Designing a nanobody against a putative Se/S carrier protein

A glutamate stands out on one helix of this target, a charged side chain beside a mostly nonpolar patch of alanine, methionine, leucine and isoleucine. The target is a putative Se/S carrier protein-like domain-containing protein from Eubacterium, possibly just one domain of it, and the binder is a 124-residue nanobody.

Target sequence: MRDSDYGIIAFENTHSAMTAERVLTGLLDFILMPTPREIAAGCGIAMRLSLEAVPEALAQLDTAGFDSSLRQAYRIITDDGAPRAEALPG

Starting nanobody: DVQLVESGGGLVHPGGSLRLSCAASGRTSSIFAMGWFRQAPGKDREFVAAINLILGSTYYADSVQGRFTISRDNDKNSVYLQMNSLKPEDTAVYYCAASLGMYSKMRPEDVDYWGRGTQVTVSS

Predicted complex (target, then binder):
């Protein structure tokens, strides 16, 4: 696994971003930040995590009753060239 | 190209209150979070409180929870730390901090901009 690759969860609106922040605080390490430009969707606020933490984050959101249609996970690939985003299942 | 200026520090008796202010200037549109760290003599700089300037959520160190309140003004260029029920162990230099993201567990190395600090002394 490359050290520069990371996970992003994008949200449909600010309310869903606030909900995810509240659910995951204390459970996982994350950064709330402006959505990376490689991702064209969402409300402009994203959650960055280590790539390895993404499945647990989605599971925790699901357990809390978070509507999965309000979020989409991505892998940000930072190898040779400009960063690219690939959607992740979930 | 962001400057942070603290004010409001001083000397206060145990049980007293102080209100710290931090004004941000320069290229402030990129600031996502602001907050406070403190450093007592001979100790590491430690997290006190932070506020997400976009979502409004607040975070506090366990040692200050329920006694300190972080808030912001409407234009999001200034933050305040209301410190109540002050104890001698709160004595420290308090530093305003700003970051380009809101970390769920904020550490000094995650801070992008620091203020110069303001002294708070709690003594009888």
């Amino acid at each position: 696994m490359r050290d520069s690759d990371y996970g992003i969860i994008a949200f449909e609106n600010t309310h869903s971003a606030m909900t995810a922040e509240r659910v995951l605080t204390g459970l996982l390490d994350f950064i709330l930040m402006p959505t990376p430009r490689e991702i064209a969707a969402g409300c402009g606020i994203a959650m960055r995590l280590s790539l390895e933490a993404v499945p647990e984050a989605l599971a925790q959101l699901d357990t809390a009753g978070f509507d999965s249609s309000l979020r989409q996970a991505y892998r940000i690939i930072t190898d040779d060239g400009a960063p690219r985003a690939e959607a992740l299942p979930g | 190209d962001v400057q942070l200026v603290e004010s409001g520090g001083g000397l206060v008796h145990p049980g007293g209150s102080l209100r710290l202010s931090c004004a941000a200037s320069g290229r402030t549109s990129s600031i996502f979070a602001m907050g406070w760290f403190r450093q007592a003599p001979g100790k590491d700089r430690e997290f006190v409180a932070a506020i997400n300037l976009i979502l409004g959520s607040t975070y506090y160190a366990d040692s200050v929870q329920g006694r300190f309140t972080i808030s912001r003004d409407n234009d999001k260029n200034s933050v305040y730390l209301q410190m109540n029920s002050l104890k001698p162990e709160d004595t420290a230099v308090y530093y305003c901090a700003a970051s380009l993201g809101m970390y769920s567990k904020m550490r000094p190395e995650d801070v992008d901009y620091w203020g110069r600090g303001t002294q708070v002394t709690v003594s009888s």

Residues are numbered sequentially along each chain, not by an antibody scheme. Every structure and every change in binding described here is a computed prediction, and none has been measured.

That glutamate is the target's Glu21, and at the start it hydrogen bonds with Ser57 and Tyr59 in the nanobody's CDR2. Nearby, the binder's Leu55 rests against the target's Ala17, Met18 and Ile45. CDR3 runs along the target's Leu28 to Leu32, while Phe32 in CDR1 covers the target's Leu32, Met33 and Pro34. Each variant is built on the best design so far, the baseline, and compared with it.

1. What does L100F do in CDR3? It is predicted to stabilize the complex, and becomes the baseline. The binder's leucine only grazes the target's Pro34, and the larger, aromatic phenylalanine does no more, so the contacts leave the gain unexplained.

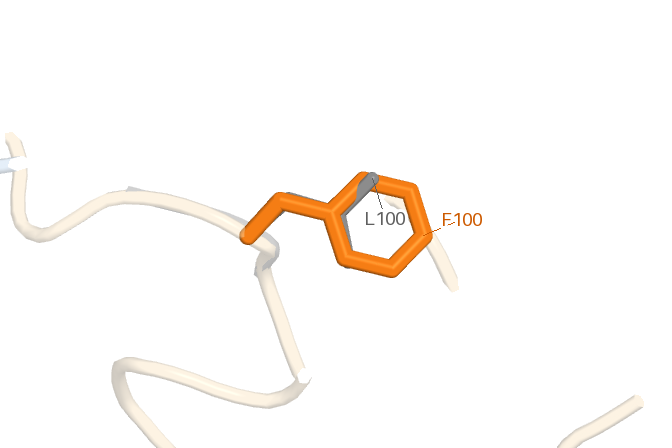
The binder's L100F, with no target residue close enough to draw; close-ups show old side chains in gray, new ones in orange and target residues in blue. The close-ups each come from a single predicted structure, whose polar contacts are dashed; the text follows the consensus of the predictions, so the two can differ.

2. How does S99N+K105R fare? This CDR3 pair is predicted to be helpful and is carried forward. Binder position 99 has no lasting contact with either side chain. At 105, lysine merely brushes the target's Asp29, whereas arginine forms a salt bridge with it. That charge pairing may outweigh a hydrogen bond lost between the binder's Tyr59 and the target's Thr25, though neither mutation is tested alone.

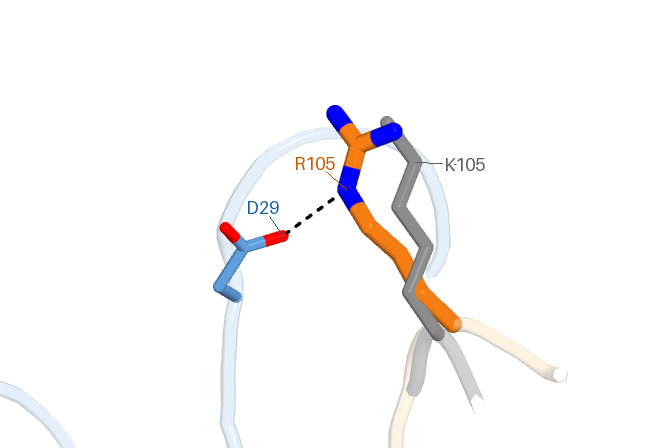
The binder's K105R beside the target's Asp29.

3. What comes of L55Y+G101I+M102L? The variant is predicted to destabilize the complex severely and is dropped. It has no reliable bound structure, so only the old contacts offer clues. Tyrosine brings a polar hydroxyl to Leu55's nonpolar patch. Isoleucine adds bulk where the binder's Gly101 skims the target's Ile31 and Leu32, next door to Met102's backbone hydrogen bond with that same Leu32. Any of the three changes could be responsible.

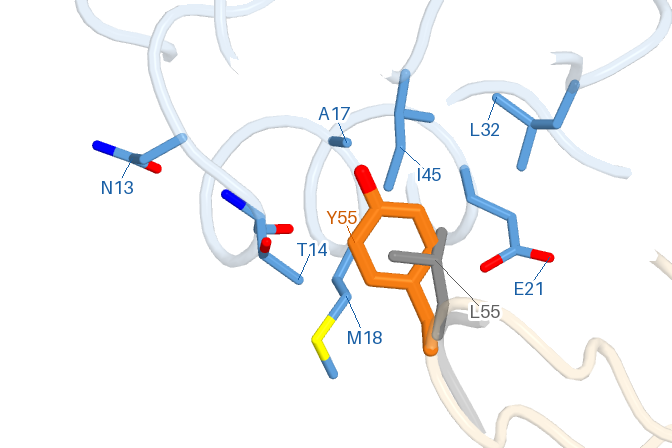
The binder's L55Y laid onto the baseline's pose, among the target's Thr14, Ala17, Met18, Glu21, Leu32 and Ile45.

4. And D110Y, further along CDR3? It is predicted to be harmful, so the binder keeps Asp110. Neither residue holds a contact with the target. Losing the charge might affect the loop's own shape, but the interface offers no explanation.

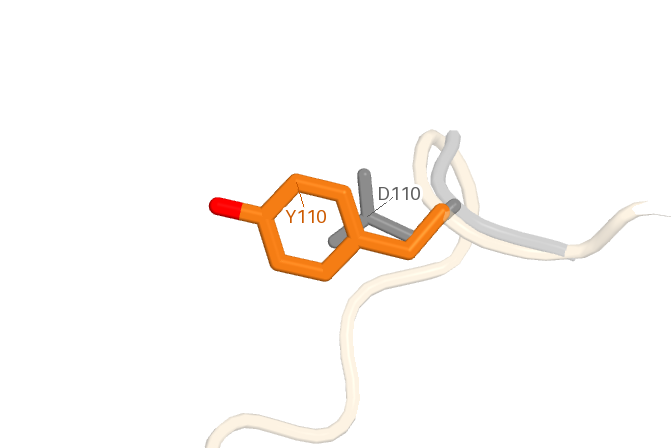
The binder's D110Y, with no target residue near enough to show.

5. What happens with L55R? The prediction is a strongly destabilized complex with no dependable binding arrangement, and the baseline stands. This time the mutation is on its own. The binder's leucine lies against the target's Ala17, Met18 and Ile45, which probably make poor surroundings for a long, charged side chain, even with the target's Glu21 close by.

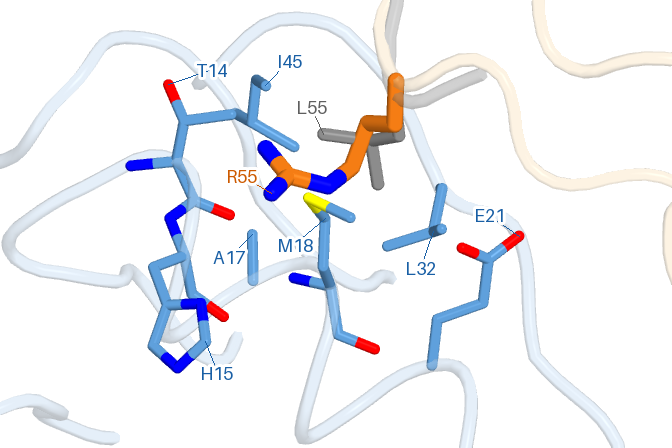
The binder's L55R laid onto the baseline's pose, near the target's Thr14, His15, Ala17, Met18, Glu21, Leu32 and Ile45.

6. Where does F100K+M106W+V111A lead? Together these CDR3 mutations are predicted to stabilize the complex, giving a new baseline. The binder's Lys100 touches the target's Pro34 as lightly as phenylalanine does, and positions 106 and 111 make no persistent contact before or after. The binder's Ile54 even loosens its hold on the target's Ile45. The contacts do not account for the improvement, but position 100 evidently need not be aromatic.

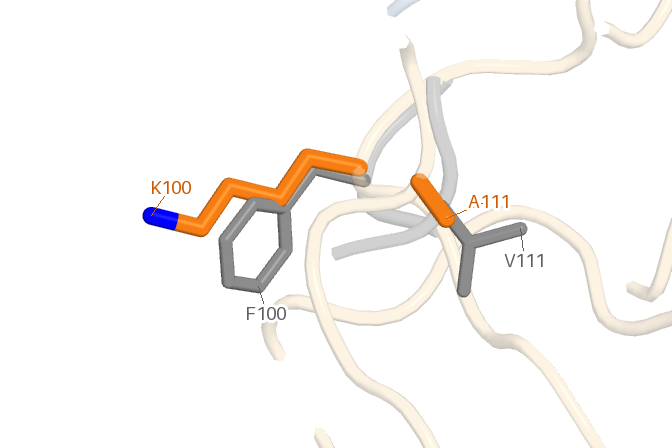
The binder's F100K and V111A, with no target residue within drawing range.

7. How about I54V+G101Q+S104E? This set is predicted to be very harmful, cannot be placed reliably on the target, and is discarded. The binder's Ile54 and Gly101 have only glancing contacts to lose. Its Ser104, however, nestles against the target's Phe30 and hydrogen bonds to the backbone of Leu28 and Phe30. Glutamate is longer and lacks serine's hydrogen-donating hydroxyl, making it a natural suspect, though the variant does not isolate it.

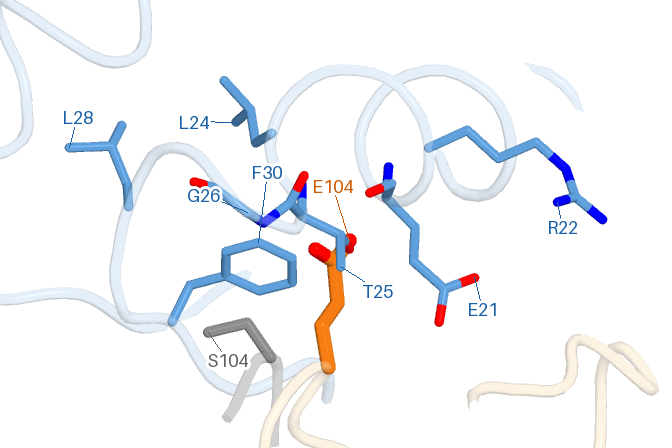
The binder's S104E laid onto the baseline's pose, amid the target's Glu21, Thr25, Leu28 and Phe30.

8. What is the effect of L55S+Y59S+S104F? A large destabilization is predicted, with no trustworthy bound structure, and the baseline is unchanged. Serine at binder position 55 would leave much of the nonpolar patch uncovered. At 59 it probably falls short of the target's Glu21 and Thr25, which tyrosine reaches. Phenylalanine at 104 replaces a small hydrogen-bonding group with a bulky ring. Their separate costs are unknown.

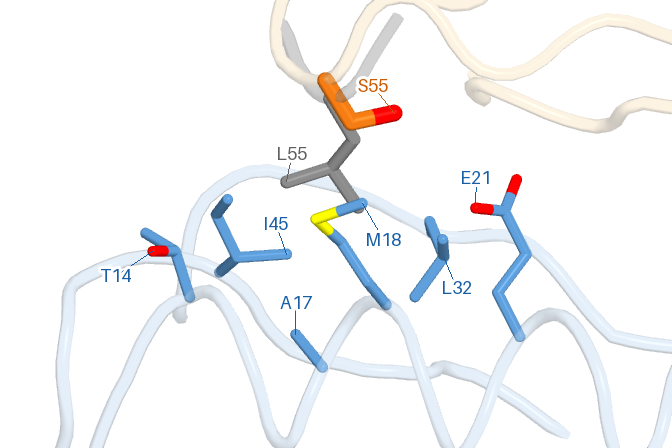
The binder's L55S laid onto the baseline's pose, facing the target's Thr14, Ala17, Met18, Glu21, Leu32 and Ile45.

9. What does L55Y+Y59R+M102I bring? It is predicted to be highly harmful and is set aside, its position on the target uncertain. Arginine at binder position 59 could in principle pair with the target's Glu21, but nothing here shows it doing so. Branched isoleucine might disturb the backbone bond from binder position 102 to the target's Leu32. As in variant 3, Tyr55 arrives with a change at 102, so the two cannot be judged apart.

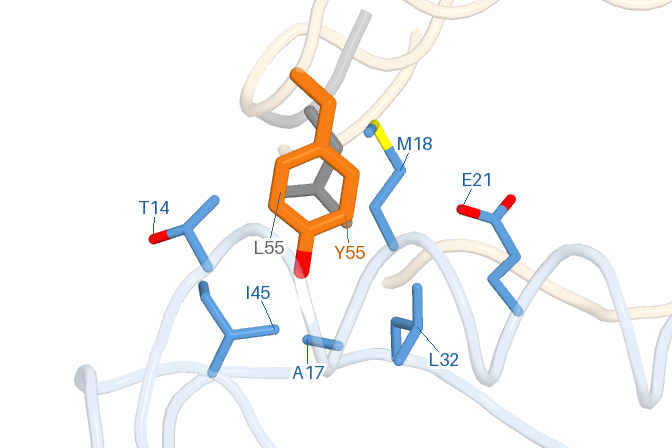
The binder's L55Y with the target's Thr14, Ala17, Met18, Glu21, Leu32 and Ile45.

10. How does the complex respond to F32Y+S57A+K100H? It is predicted to be much less stable, with no convincing bound arrangement, and the mutations are not kept. Tyrosine adds a hydroxyl where the binder's Phe32 meets the target's nonpolar Leu32, Met33 and Pro34. Alanine removes the hydroxyl that the binder's Ser57 offers the target's Glu21. Both look likelier causes than the change at 100, which has only slight contact.

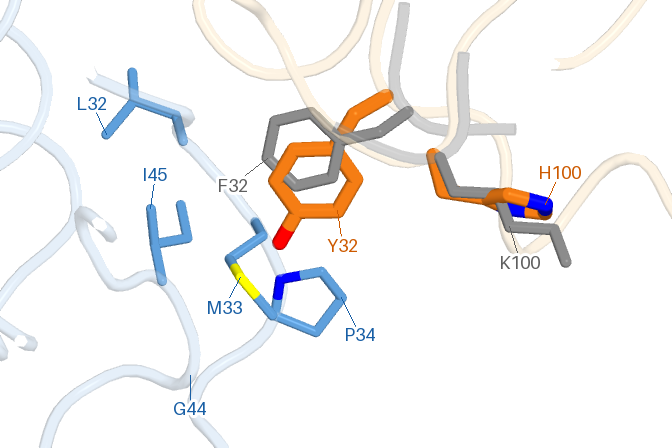
The binder's F32Y and K100H near the target's Leu32, Met33, Pro34, Gly44 and Ile45.

11. What about S104T? This single mutation is predicted to destabilize the complex greatly, leaving no well-defined binding mode, so serine stays. Threonine keeps the hydroxyl and adds just a methyl group. The inference is that the binder's Ser104 fits against the backbone of the target's Leu28 and Phe30 with little room to spare. That would also fit the results with glutamate and phenylalanine here.

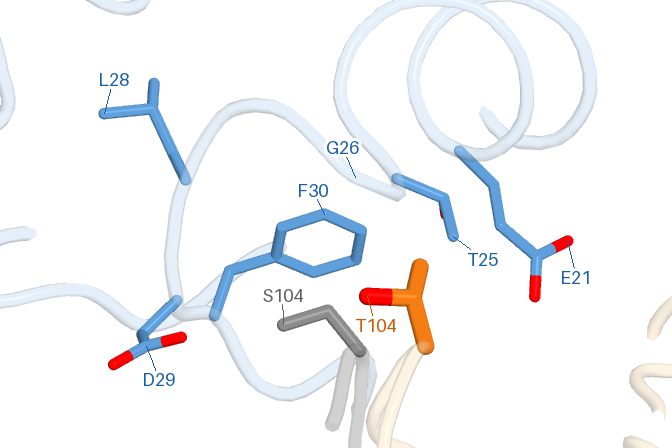
The binder's S104T laid onto the baseline's pose, by the target's Glu21, Thr25, Leu28, Asp29 and Phe30.

12. What follows from F32P+S57A? The pair is predicted to be very harmful, yields no reliable complex, and is rejected. Proline removes the binder's ring from the target's Leu32, Met33 and Pro34, and may reshape CDR1. Alanine again cannot hydrogen bond with the target's Glu21. Since this variant and variant 10 both change positions 32 and 57, either position could explain both losses.

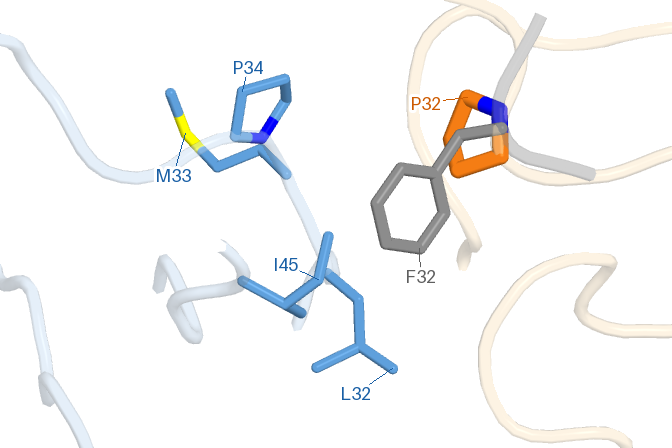
The binder's F32P opposite the target's Leu32, Met33, Pro34 and Ile45.

13. How does L55I+M102E+Y103I turn out? The complex is predicted to be far less stable, without a credible bound structure, and the baseline holds. In the binder, isoleucine keeps position 55 nonpolar but changes its shape. Glutamate puts a charge at 102, beside the target's Leu32, and isoleucine at 103 removes the ring that leans on the target's Ile31. The blame cannot be divided.

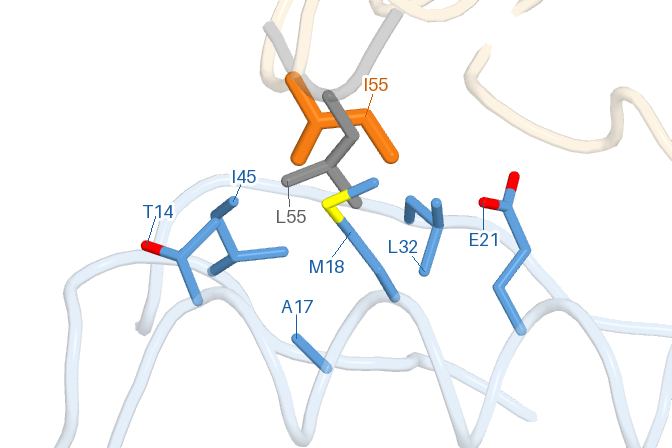
The binder's L55I among the target's Thr14, Ala17, Met18, Glu21, Leu32 and Ile45.

14. What does L55F+Y59I+R105K do? It is predicted to stabilize the complex and takes over as the baseline. The binder's Phe55 keeps leucine's contacts with the target's Ala17, Met18 and Ile45 and extends to Thr14 and Leu32. Its Ile59 gives up tyrosine's hydrogen bond to the target's Glu21 and only skims Thr25. The binder's Arg105 has by now slipped to a light touch on the target's Asp29, which lysine matches, while Arg107 gains a salt bridge there. Fuller coverage of the nonpolar patch plausibly helps, but no mutation can claim the gain alone.

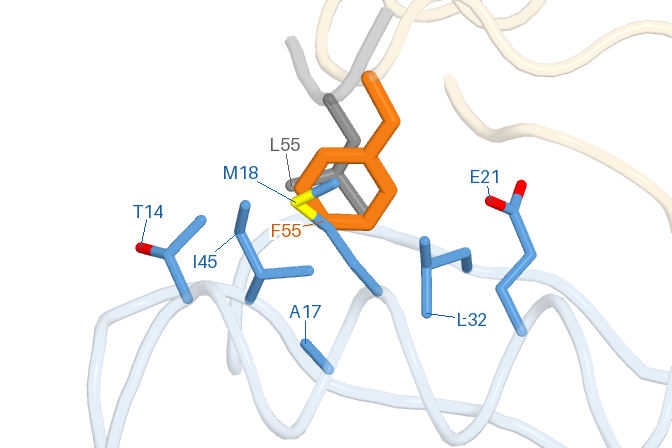
The binder's L55F alongside the target's Thr14, Ala17, Met18, Glu21, Leu32 and Ile45.

15. And F32L+F55E+I59N? Heavy harm is predicted, no bound structure can be trusted, and the variant is left behind. Glutamate at binder position 55 would put a negative charge on the nonpolar patch, close to the target's like-charged Glu21. Leucine at 32 offers less surface than phenylalanine, while asparagine at 59 replaces only a marginal contact. The charge is a plausible culprit, but it is not tested separately.

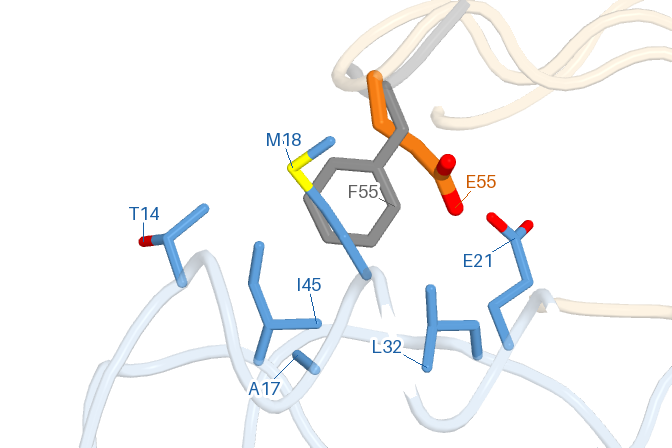
The binder's F55E laid onto the baseline's pose, near the target's Thr14, Ala17, Met18, Glu21, Leu32 and Ile45.

16. What happens with F55H? It is predicted to destabilize the complex, so phenylalanine remains. The binder's histidine still lies against the target's Met18 and gains a hydrogen bond to Glu21, but it loses the packing with Thr14, Ala17, Leu32 and Ile45. The binder's Asn52 also loses its own bond to that glutamate. Apparently a new polar contact does not repay the nonpolar surface surrendered.

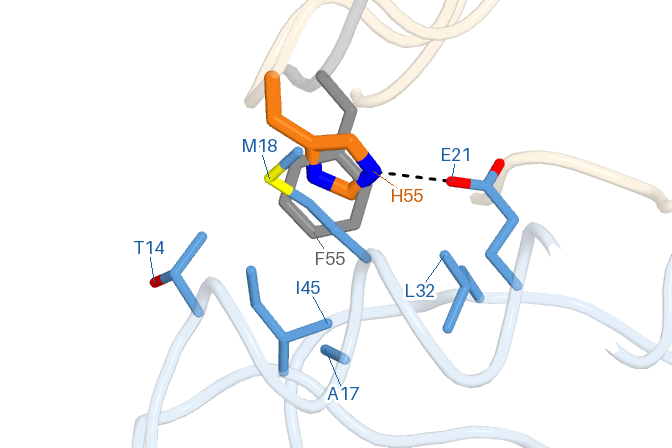
The binder's F55H with the target's Thr14, Ala17, Met18, Glu21, Leu32 and Ile45.

The best design is variant 14, which is predicted to bind far better than the starting nanobody, through a confidently modelled interface. It carries L55F+Y59I+S99N+L100K+M106W+V111A, with position 105 back at its original lysine.

Final nanobody: DVQLVESGGGLVHPGGSLRLSCAASGRTSSIFAMGWFRQAPGKDREFVAAINLIFGSTIYADSVQGRFTISRDNDKNSVYLQMNSLKPEDTAVYYCAANKGMYSKWRPEDADYWGRGTQVTVSS

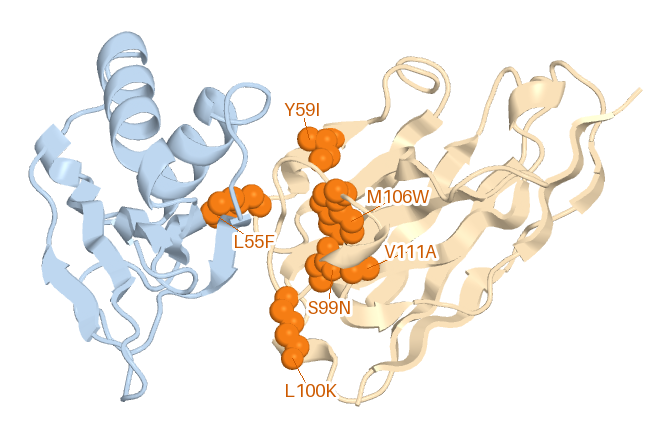
The whole final complex, with the target in pale blue, the binder in pale orange and side chains that differ from the start as orange spheres.

So what does this target want? The predictions favor a large nonpolar side chain at binder position 55, with phenylalanine spanning the target's Thr14, Ala17, Met18, Leu32 and Ile45. Arginine and histidine are each predicted to be harmful there, and no variant carrying tyrosine, serine, isoleucine or glutamate at 55 improves on its baseline. They also favor keeping the binder's Ser104 against the backbone of the target's Leu28 and Phe30, where even threonine is best avoided.

The other preferences rest on modelled contacts and combined mutations, so they are less certain. The binder's Phe32 covers the target's Leu32 to Pro34, its Tyr103 leans on the target's Ile31, and its Met102 bonds to the target's Leu32 through the backbone. The target's Asp29 pairs with an arginine, here Arg107, and its Glu21 takes hydrogen bonds from the binder's small, polar Asn52 and Ser57. Binder positions 59 and 100 have room for change, while Asp110 is better left alone despite making no lasting contact. Above all, the predictions favor keeping polar and charged groups off the nonpolar patch, and extra bulk out of position 104.